The target is a DUF1828 domain-containing protein from Companilactobacillus. Its binding site spans several strands, the adjoining loops and part of a helix.

Target sequence: MTSIANDKKKRESKMDNDSYLTFPFEMGTLKEIKIRKIISGDQISLTDDGKVVRELILAGIGLNQVQECATKFGVDFDNQTLTITTDIDHVKMAKDKILQTMLLLATR

The binder is a 124-residue nanobody, starting from this sequence: QVQLVESGGGLVQAGGSLTLSCVASGRTSRAYAEGWFRQAPGKEREFVAAIDVHLGSTNYADSVKGRFTISRDDAKNTVYLQMNSLKPEETAVYYCAARALTKSPYGVSDTTYWGQGTQVTVSS

Computed backbone of the complex, before any changes:
């Protein structure tokens, strides 16, 4: 019972609410930008999981610069992680905002 | 609240190609992921491919990578599975699936909707 239920859960999780946008832009040690989509209730969050921020910091971008840019595009910067939270109808707009934040910072 | 109707199944020789279609209707604006599963006789249903409705990212089972392509036409609310270089062991009923956020008086739930399935038979 438990093993069968776990197998079913694993198969259905490949359509799970965890998905990634991959953008072909190299940044430090990253060969591409990955943005994770997280669905929680009726909210959808897009986040770099701190990986893009880490590369920016290693490249000499200050945390104040990250915060200023994130605020400009309406992206949350907390715990060295970029996150934007939206509803299901505005995911494409939220994607544009978090990508614009990352790309502006990366091209400084 | 999402209805899914598959089409395009049939008989094909090994090495051949086939395109499956799945038309979604109903409250499709709440769908966030769509995909394909298959079930061969005597076997468990297995994942084949998925596409993120909003971001367009795709995911494939290892056994089909490079041969199968999932795509979506937003205007038609249709998801496709292009299957190339088909093998006899890929004979199965293929099911379209969609995951959607469903709102009720008791809150928001994450529901998987399934089509009725379409038979794909690959002869050797």
């Amino acid at each position: 019972m438990t093993s069968i239920a776990n197998d079913k859960k694993k198969r259905e999780s490949k359509m799970d609410n965890d998905s990634y946008l991959t953008f072909p832009f190299e940044m430090g040690t990253l060969k591409e930008i990955k943005i994770r989509k997280i669905i929680s209730g009726d909210q959808i969050s897009l986040t770099d999981d701190g990986k893009v921020v880490r590369e920016l910091i290693l490249a000499g971008i200050g945390l104040n610069q990250v915060q200023e840019c994130a605020t400009k595009f309406g992206v949350d910067f907390d715990n060295q992680t970029l996150t934007i939270t939206t509803d299901i109808d505005h995911v494409k707009m939220a994607k544009d905002k978090i990508l614009q934040t990352m790309l502006l910072l990366a091209t400084r | 609240q999402v209805q899914l109707v598959e089409s395009g199944g049939g008989l094909v020789q090994a090495g051949g190609s086939l395109t499956l279609s799945c038309v979604a209707s109903g409250r499709t604006s709440r769908a966030y992921a769509e995909g394909w599963f298959r079930q061969a006789p005597g076997k468990e249903r297995e994942f084949v491919a998925a596409i993120d409705v909003h971001l367009g990212s795709t995911n494939y089972a290892d056994s089909v990578k490079g041969r199968f392509t999932i795509s979506r036409d937003d205007a038609k609310n249709t998801v496709y599975l292009q299957m190339n270089s088909l093998k006899p062991e890929e004979t199965a009923v293929y099911y379209c699936a969609a995951r959607a956020l469903t709102k009720s008086p008791y809150g928001v739930s994450d529901t998987t909707y399934w089509g009725q399935g379409t038979q794909v038979t690959v002869s050797s």

At the outset, the binder's CDR2 loop lies against target L21, K37 and the helix bearing V91 and K95. CDR1 and CDR3 meet target I39 and I88, while CDR3 and the framework flank target M15. Each variant makes one or more swaps in the template, the best binder so far. Nothing here is measured: all structures and effects on binding are a model's predictions.

The first variant is A97E/V108I, in CDR3, where A97 rests on target M15 and V108 on target G41 and D42. Once these swaps are in the sequence, affinity is expected to be lower. No reliable pose emerges. A charge beside the greasy methionine may be costly, but the two effects cannot be separated.

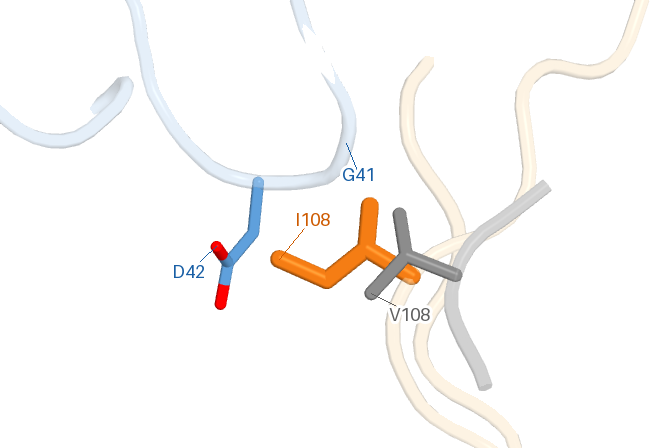
V108I is laid onto the template's pose by target G41 and D42, with the old side chain gray, the new one orange and target residues blue. The close-ups each come from a single predicted structure, whose polar contacts are dashed; a bond that most other predictions lack is treated as absent in the text.

Next comes H54Y/A98V. In CDR2, H54 hydrogen-bonds to target K37 and the I88 backbone and leans on I88 and V91; in CDR3, A98 grazes target M15. This variant brings a predicted loss of affinity. Its placement is uncertain, though tyrosine may be too long to reproduce histidine's bonds.

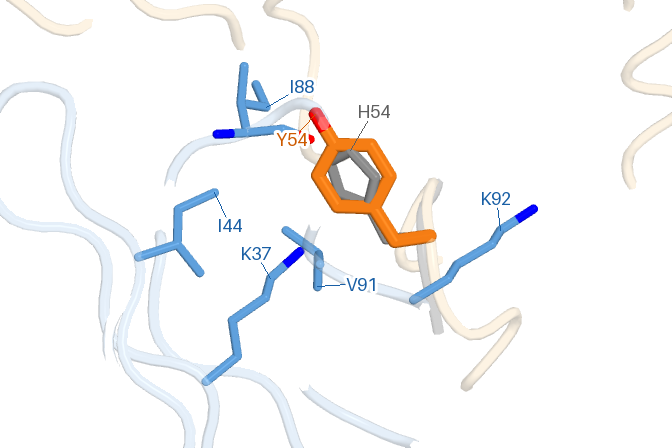
H54Y is laid onto the template's pose among target K37, I88 and V91.

D52E/S57F alters CDR2. D52 forms a salt bridge with target K37 and a hydrogen bond with S19, while binder S57 bonds to the target's Y20 backbone. Introduced into the binder, the pair compromises modelled affinity. The complex is poorly defined; both larger side chains could disturb polar contacts that depend on precise spacing.

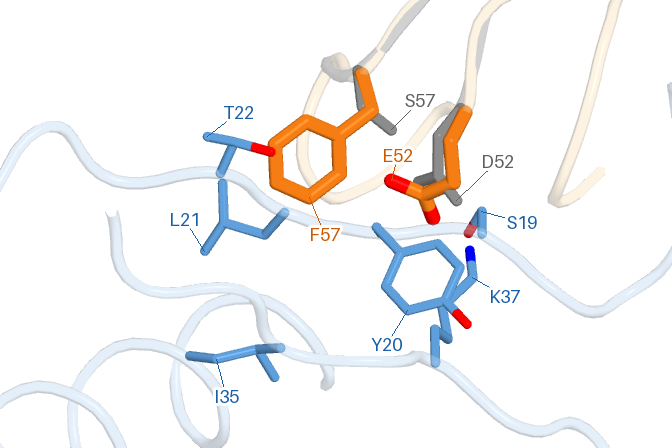
D52E/S57F is laid onto the template's pose near target S19, Y20 and K37.

A33G/H54F/V108Y spans all three loops. A33 brushes target M15, H54 bonds to target K37 and I88, and V108 covers target G41 and D42. The prediction classes this variant as affinity-reducing. There is no dependable pose to interpret, although phenylalanine cannot supply histidine's side-chain hydrogen bonds.

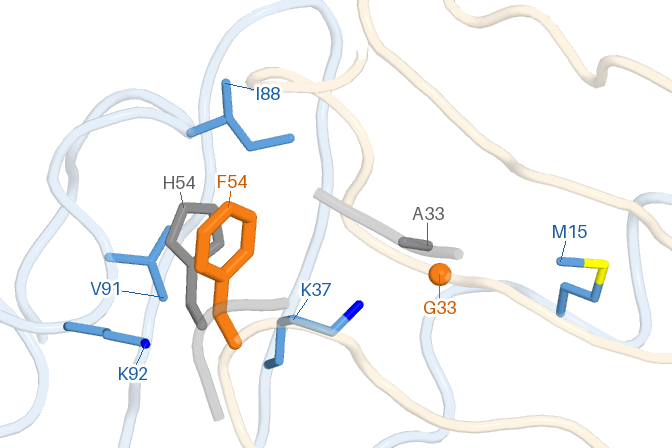
H54F and A33G appear with target M15, K37, I88 and V91.

H54Y/L55W/R99F replaces the same histidine, along with L55, which contacts target L21, K37 and K95, and R99, which lies on target M15 and pairs with D16. In silico, these swaps should lower affinity. The binder finds no convincing position, perhaps because of aromatic bulk or the removed salt bridge.

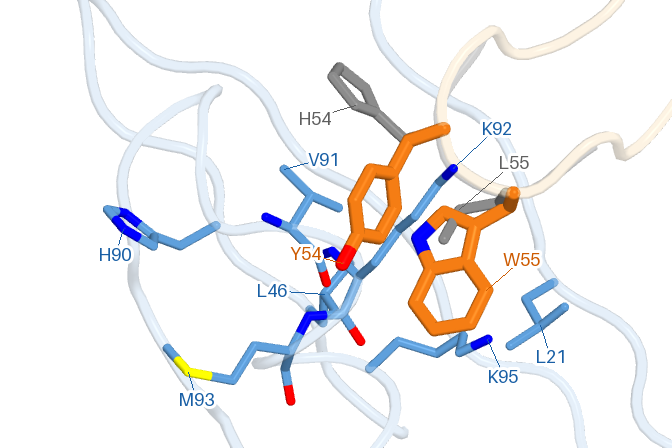
L55W and H54Y are laid onto the template's pose near target L21, V91 and K95.

In R30K/S57N/L101D, the outgoing R30 touches target I88, S57 bonds to target Y20, and L101 sits on target I39 and I88. With these swaps in place, predicted affinity is lower. The geometry is unresolved, but aspartate is plausibly a poor substitute for leucine against two isoleucines.

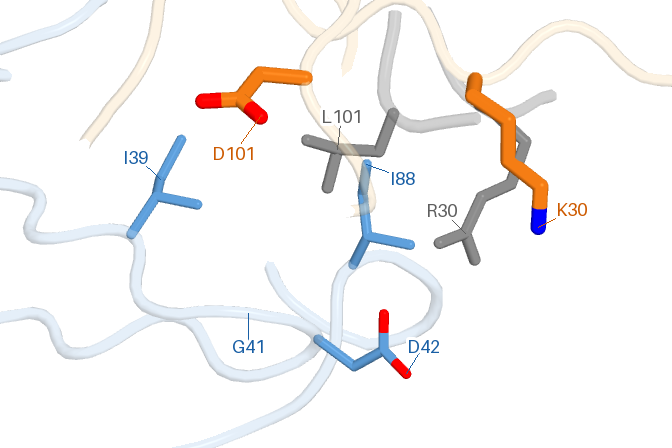
L101D and R30K appear with target I39, D42 and I88.

Y32V, still on the starting template, replaces a CDR1 tyrosine that rests on target I39. The result is a predicted affinity gain, and this becomes the template. V32 contacts both target I39 and I88, and its backbone hydrogen-bonds to target K37. Binder R99 also gains a bond to the target's M15 backbone. A compact hydrophobic residue probably lets the loop settle closer.

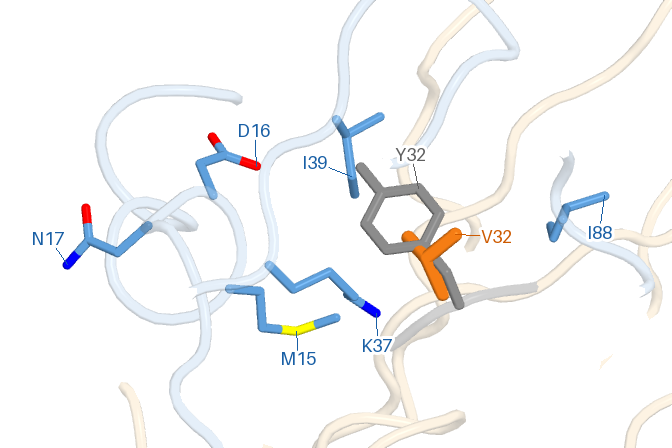
Y32V appears with target K37, I39 and I88.

A33D/S57G/T58Y follows. A33 only skims target M15, S57 has its starting bond to target Y20, and T58 has no stable partner. Together, the swaps greatly improve computed affinity, and all are carried forward. The pose shifts: D33 presses on target M15, G57 lies lightly along target L21 to F23, and Y58 covers target T22 and P24, bonding backbone to backbone with T22. The bonds from V32 to target K37 and D52 to target S19 disappear. Glycine may let CDR2 align with the target strand, though this variant alone cannot apportion credit.

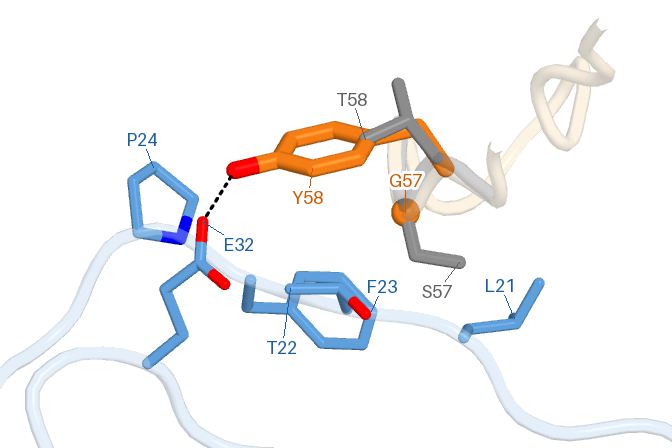
T58Y and S57G appear by target L21 to P24, with the old binder laid onto the new pose.

In G35L/L55D/Y58R, G35 is in faint contact with target M15, L55 now nestles among target L21, F23, L46, V91 and K95, and Y58 holds target T22 and P24. The variant is predicted to be strongly affinity-reducing. No trustworthy pose results. Burying aspartate in a largely hydrophobic pocket is one likely penalty.

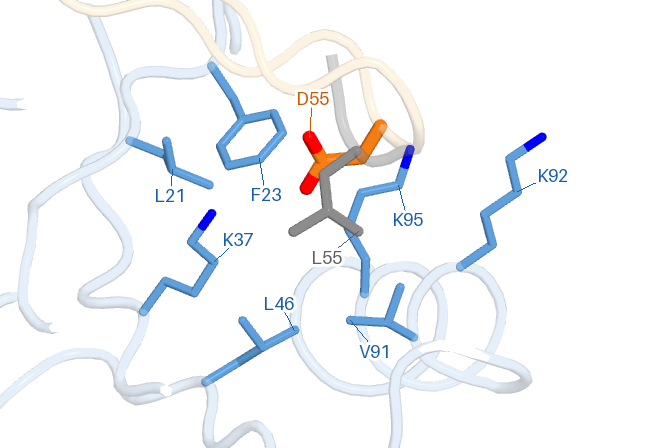
L55D is laid onto the template's pose among target L21, F23, L46 and V91.

R30F/D33Y changes CDR1, where R30 touches target I88 and forms a salt bridge with D89, and D33 meets target M15. By the calculation, this should lower affinity. F30 finds no lasting contact, while Y33 reaches target M15 and L21 and bonds to S19. Those additions may not repay the lost salt bridge and reduced packing by binder H54 and L55.

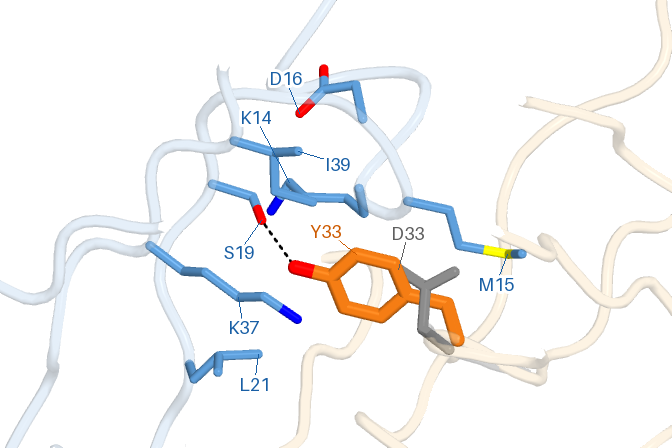
D33Y appears with target M15, S19 and L21.

Y58D changes only the tyrosine lying over target T22 and P24. Once it is in the sequence, affinity is expected to be far lower. D58 keeps neither the packing nor the backbone bonds, and the pose moves. The ring apparently helps hold the binder's main chain against the target strand.

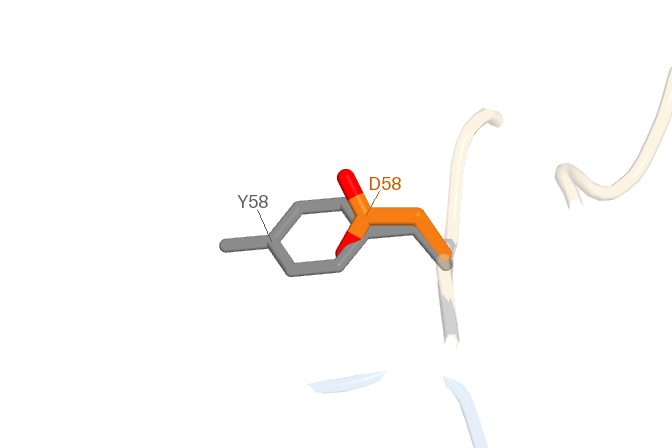
Y58D is shown with the old binder laid onto the new pose and no target residue near enough to draw.

G57S restores serine where glycine skirts target L21, T22 and F23. This leads to a large predicted loss of affinity. S57 contacts target L21 and bonds to the T22 backbone, but the pose shifts and binder L55 loses target F23 and L46. Even a small side chain seems to displace CDR2, so a new hydrogen bond need not be a net benefit.

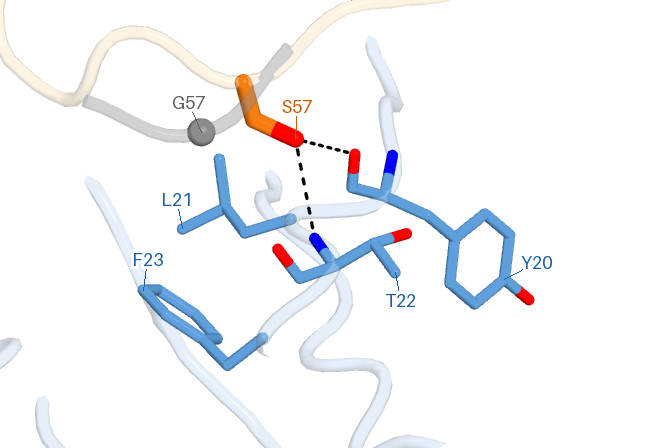
G57S appears with target Y20, L21, T22 and F23.

E34S replaces a CDR1 glutamate that just reaches target M15. Introduced into the template, it weakens modelled affinity. Serine's contact is equally marginal; binder F47 loses target S13, and binder R99 is no longer near the like-charged target K37. These changes do not clearly explain the result.

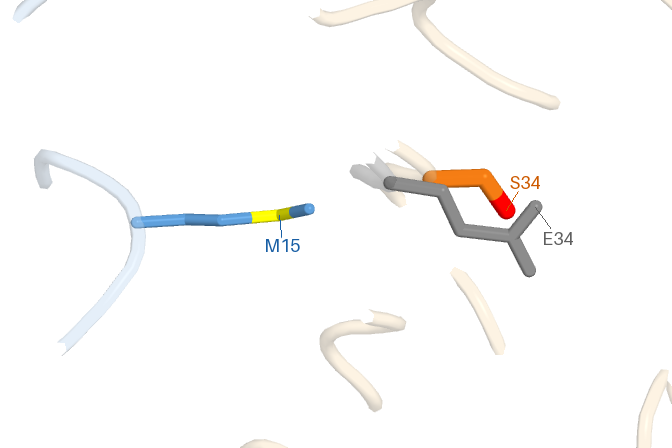
E34S appears beside target M15.

In V32I/D33N/D52P, V32 by now only brushes target K37, I39 and I88, D33 rests on target M15, and D52 touches target L21 and pairs with K37. The model classes the variant as sharply affinity-reducing. Its pose is unsettled. Proline removes the salt bridge and may distort CDR2, though the other swaps could contribute.

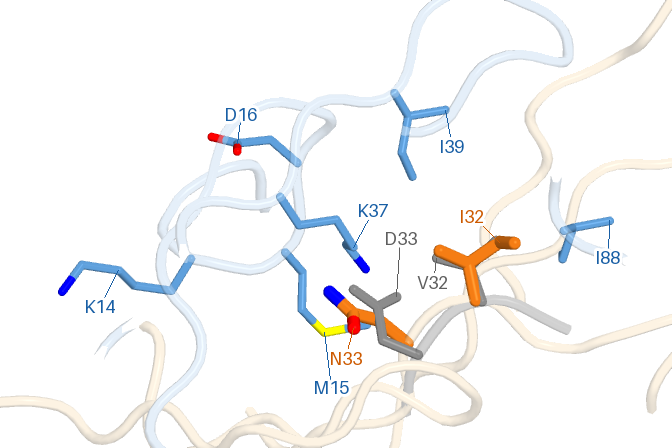
D33N and V32I are laid onto the template's pose near target M15, K37 and I39.

Y58R/D110L exchanges the tyrosine on target T22 and P24 and a CDR3 aspartate that grazes target N17. In silico, affinity should fall steeply. L110 reaches target I39, but R58 has no steady partner, and binder L55 loses target F23. As with Y58D, removing the ring probably loosens CDR2.

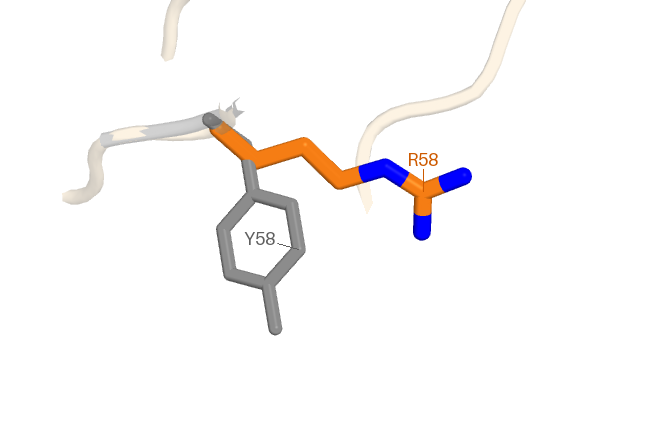
Y58R is shown with the old binder laid onto the new pose and no target residue within drawing range.

D33A/Y58T/V108A returns two positions to their starting residues and trims a third. D33 contacts target M15, Y58 target T22 and P24, and V108 target G41 and D42. With these swaps, predicted affinity is much lower. In a shifted pose, A33 meets target D18, T58 scarcely reaches target Y20, and A108 keeps valine's partners. This suggests that G57 needs its companion swaps.

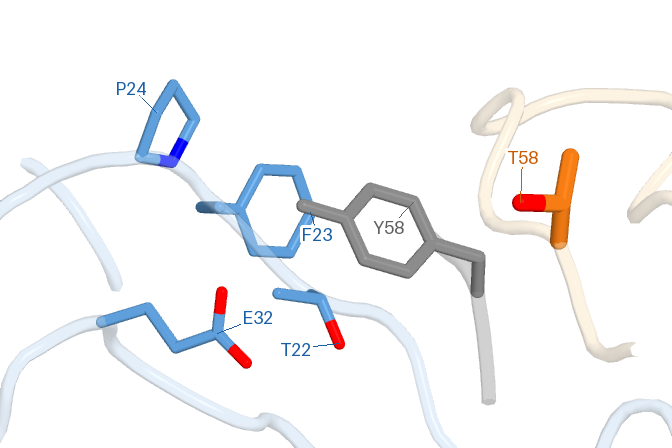
Y58T appears with target T22, F23, P24 and E32.

D33S isolates the aspartate lying against target M15. The variant shows a large computed loss of affinity. S33 hardly reaches the methionine, binder A50 loses it too, and binder R30 gives up its salt bridge with target D89. Aspartate may help seat the surrounding loops, although its contacts do not reveal whether the charge matters.

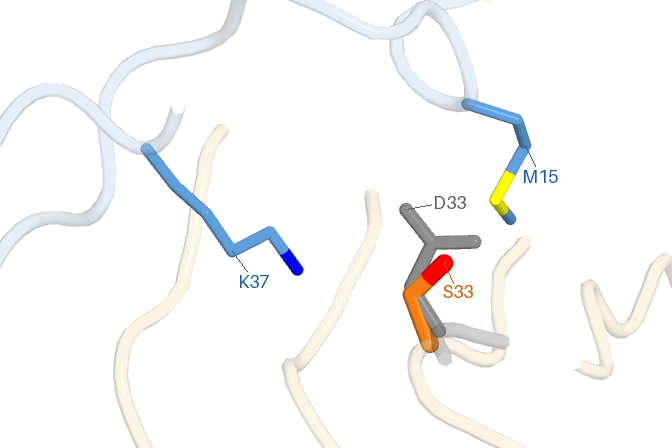
D33S appears with target M15 and K37.

H54N/L55I alters the CDR2 tip, where H54 leans on target I88, V91 and K92, and L55 fills the pocket of target L21, F23, L46, V91 and K95. Introduced together, the swaps improve predicted affinity and enter the template. N54 touches only target V91, while I55 keeps the pocket contacts without leucine's backbone bond to target K95. No added contact explains the gain; a smaller neighbour and different branching may simply fit better.

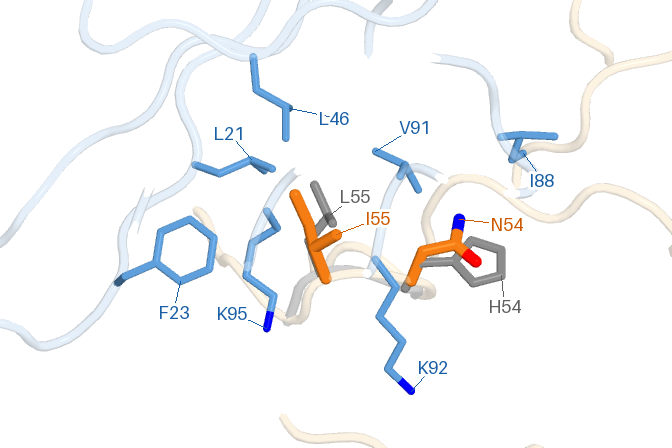
L55I and H54N appear among target L21, F23, L46, V91 and K95.

K103R/Y106G lies in CDR3, where K103 lightly touches target D42 and Y106 has no regular partner. The prediction is affinity-neutral, so the template stays. R103 forms a salt bridge with target D42, and G106 remains unengaged. The bridge may barely repay the cost of shedding water, or greater loop flexibility may offset it.

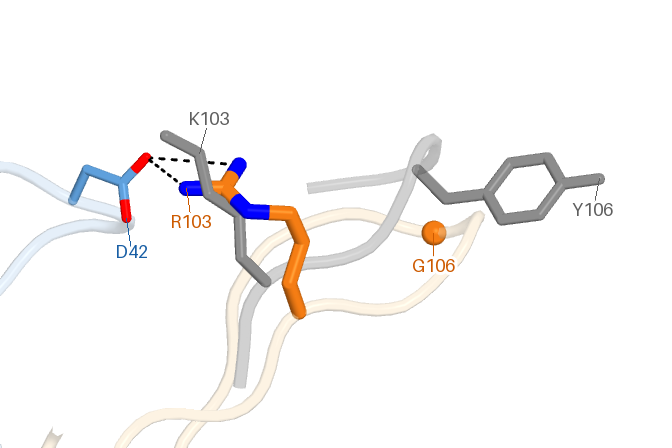
K103R and Y106G appear with target D42.

The best design overall carries Y32V/A33D/H54N/L55I/S57G/T58Y. Its interface is confidently modelled, and it is predicted to bind far better than the start.

Final sequence: QVQLVESGGGLVQAGGSLTLSCVASGRTSRAVDEGWFRQAPGKEREFVAAIDVNIGGYNYADSVKGRFTISRDDAKNTVYLQMNSLKPEETAVYYCAARALTKSPYGVSDTTYWGQGTQVTVSS

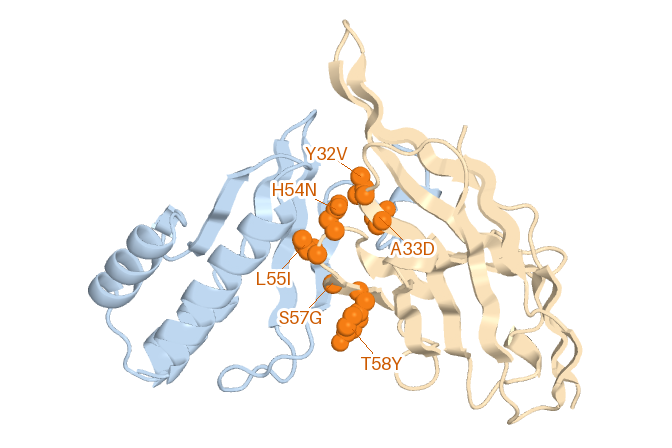
The final complex shows the target in pale blue and the binder in pale orange, with side chains that differ from the start as orange spheres.

Above all, the predictions favor a closely fitted CDR2. Binder position 58 wants tyrosine over target T22 and P24, with glycine at 57 apparently leaving room for the backbones to pair. Position 55 suits an aliphatic side chain in the pocket around target L21, F23, L46 and V91, best as isoleucine alongside asparagine at 54. Aspartate at 52 supplies the salt bridge to target K37.

The other anchor is target M15, surrounded by binder D33, F37, A50, A97 and R99, with aspartate at 33 strongly preferred over serine. Nearby, the predictions favor valine over tyrosine at binder position 32 and keeping E34, while the retained R30 pairs with target D42 and D89.

The clearest things to avoid are a side chain at binder position 57 and the loss of Y58 or D33. On the weaker evidence of combined swaps, the predictions also disfavor large aromatics at 54 and 55, and acidic residues at 55, 97 or 101, where the binder faces hydrophobic parts of the target.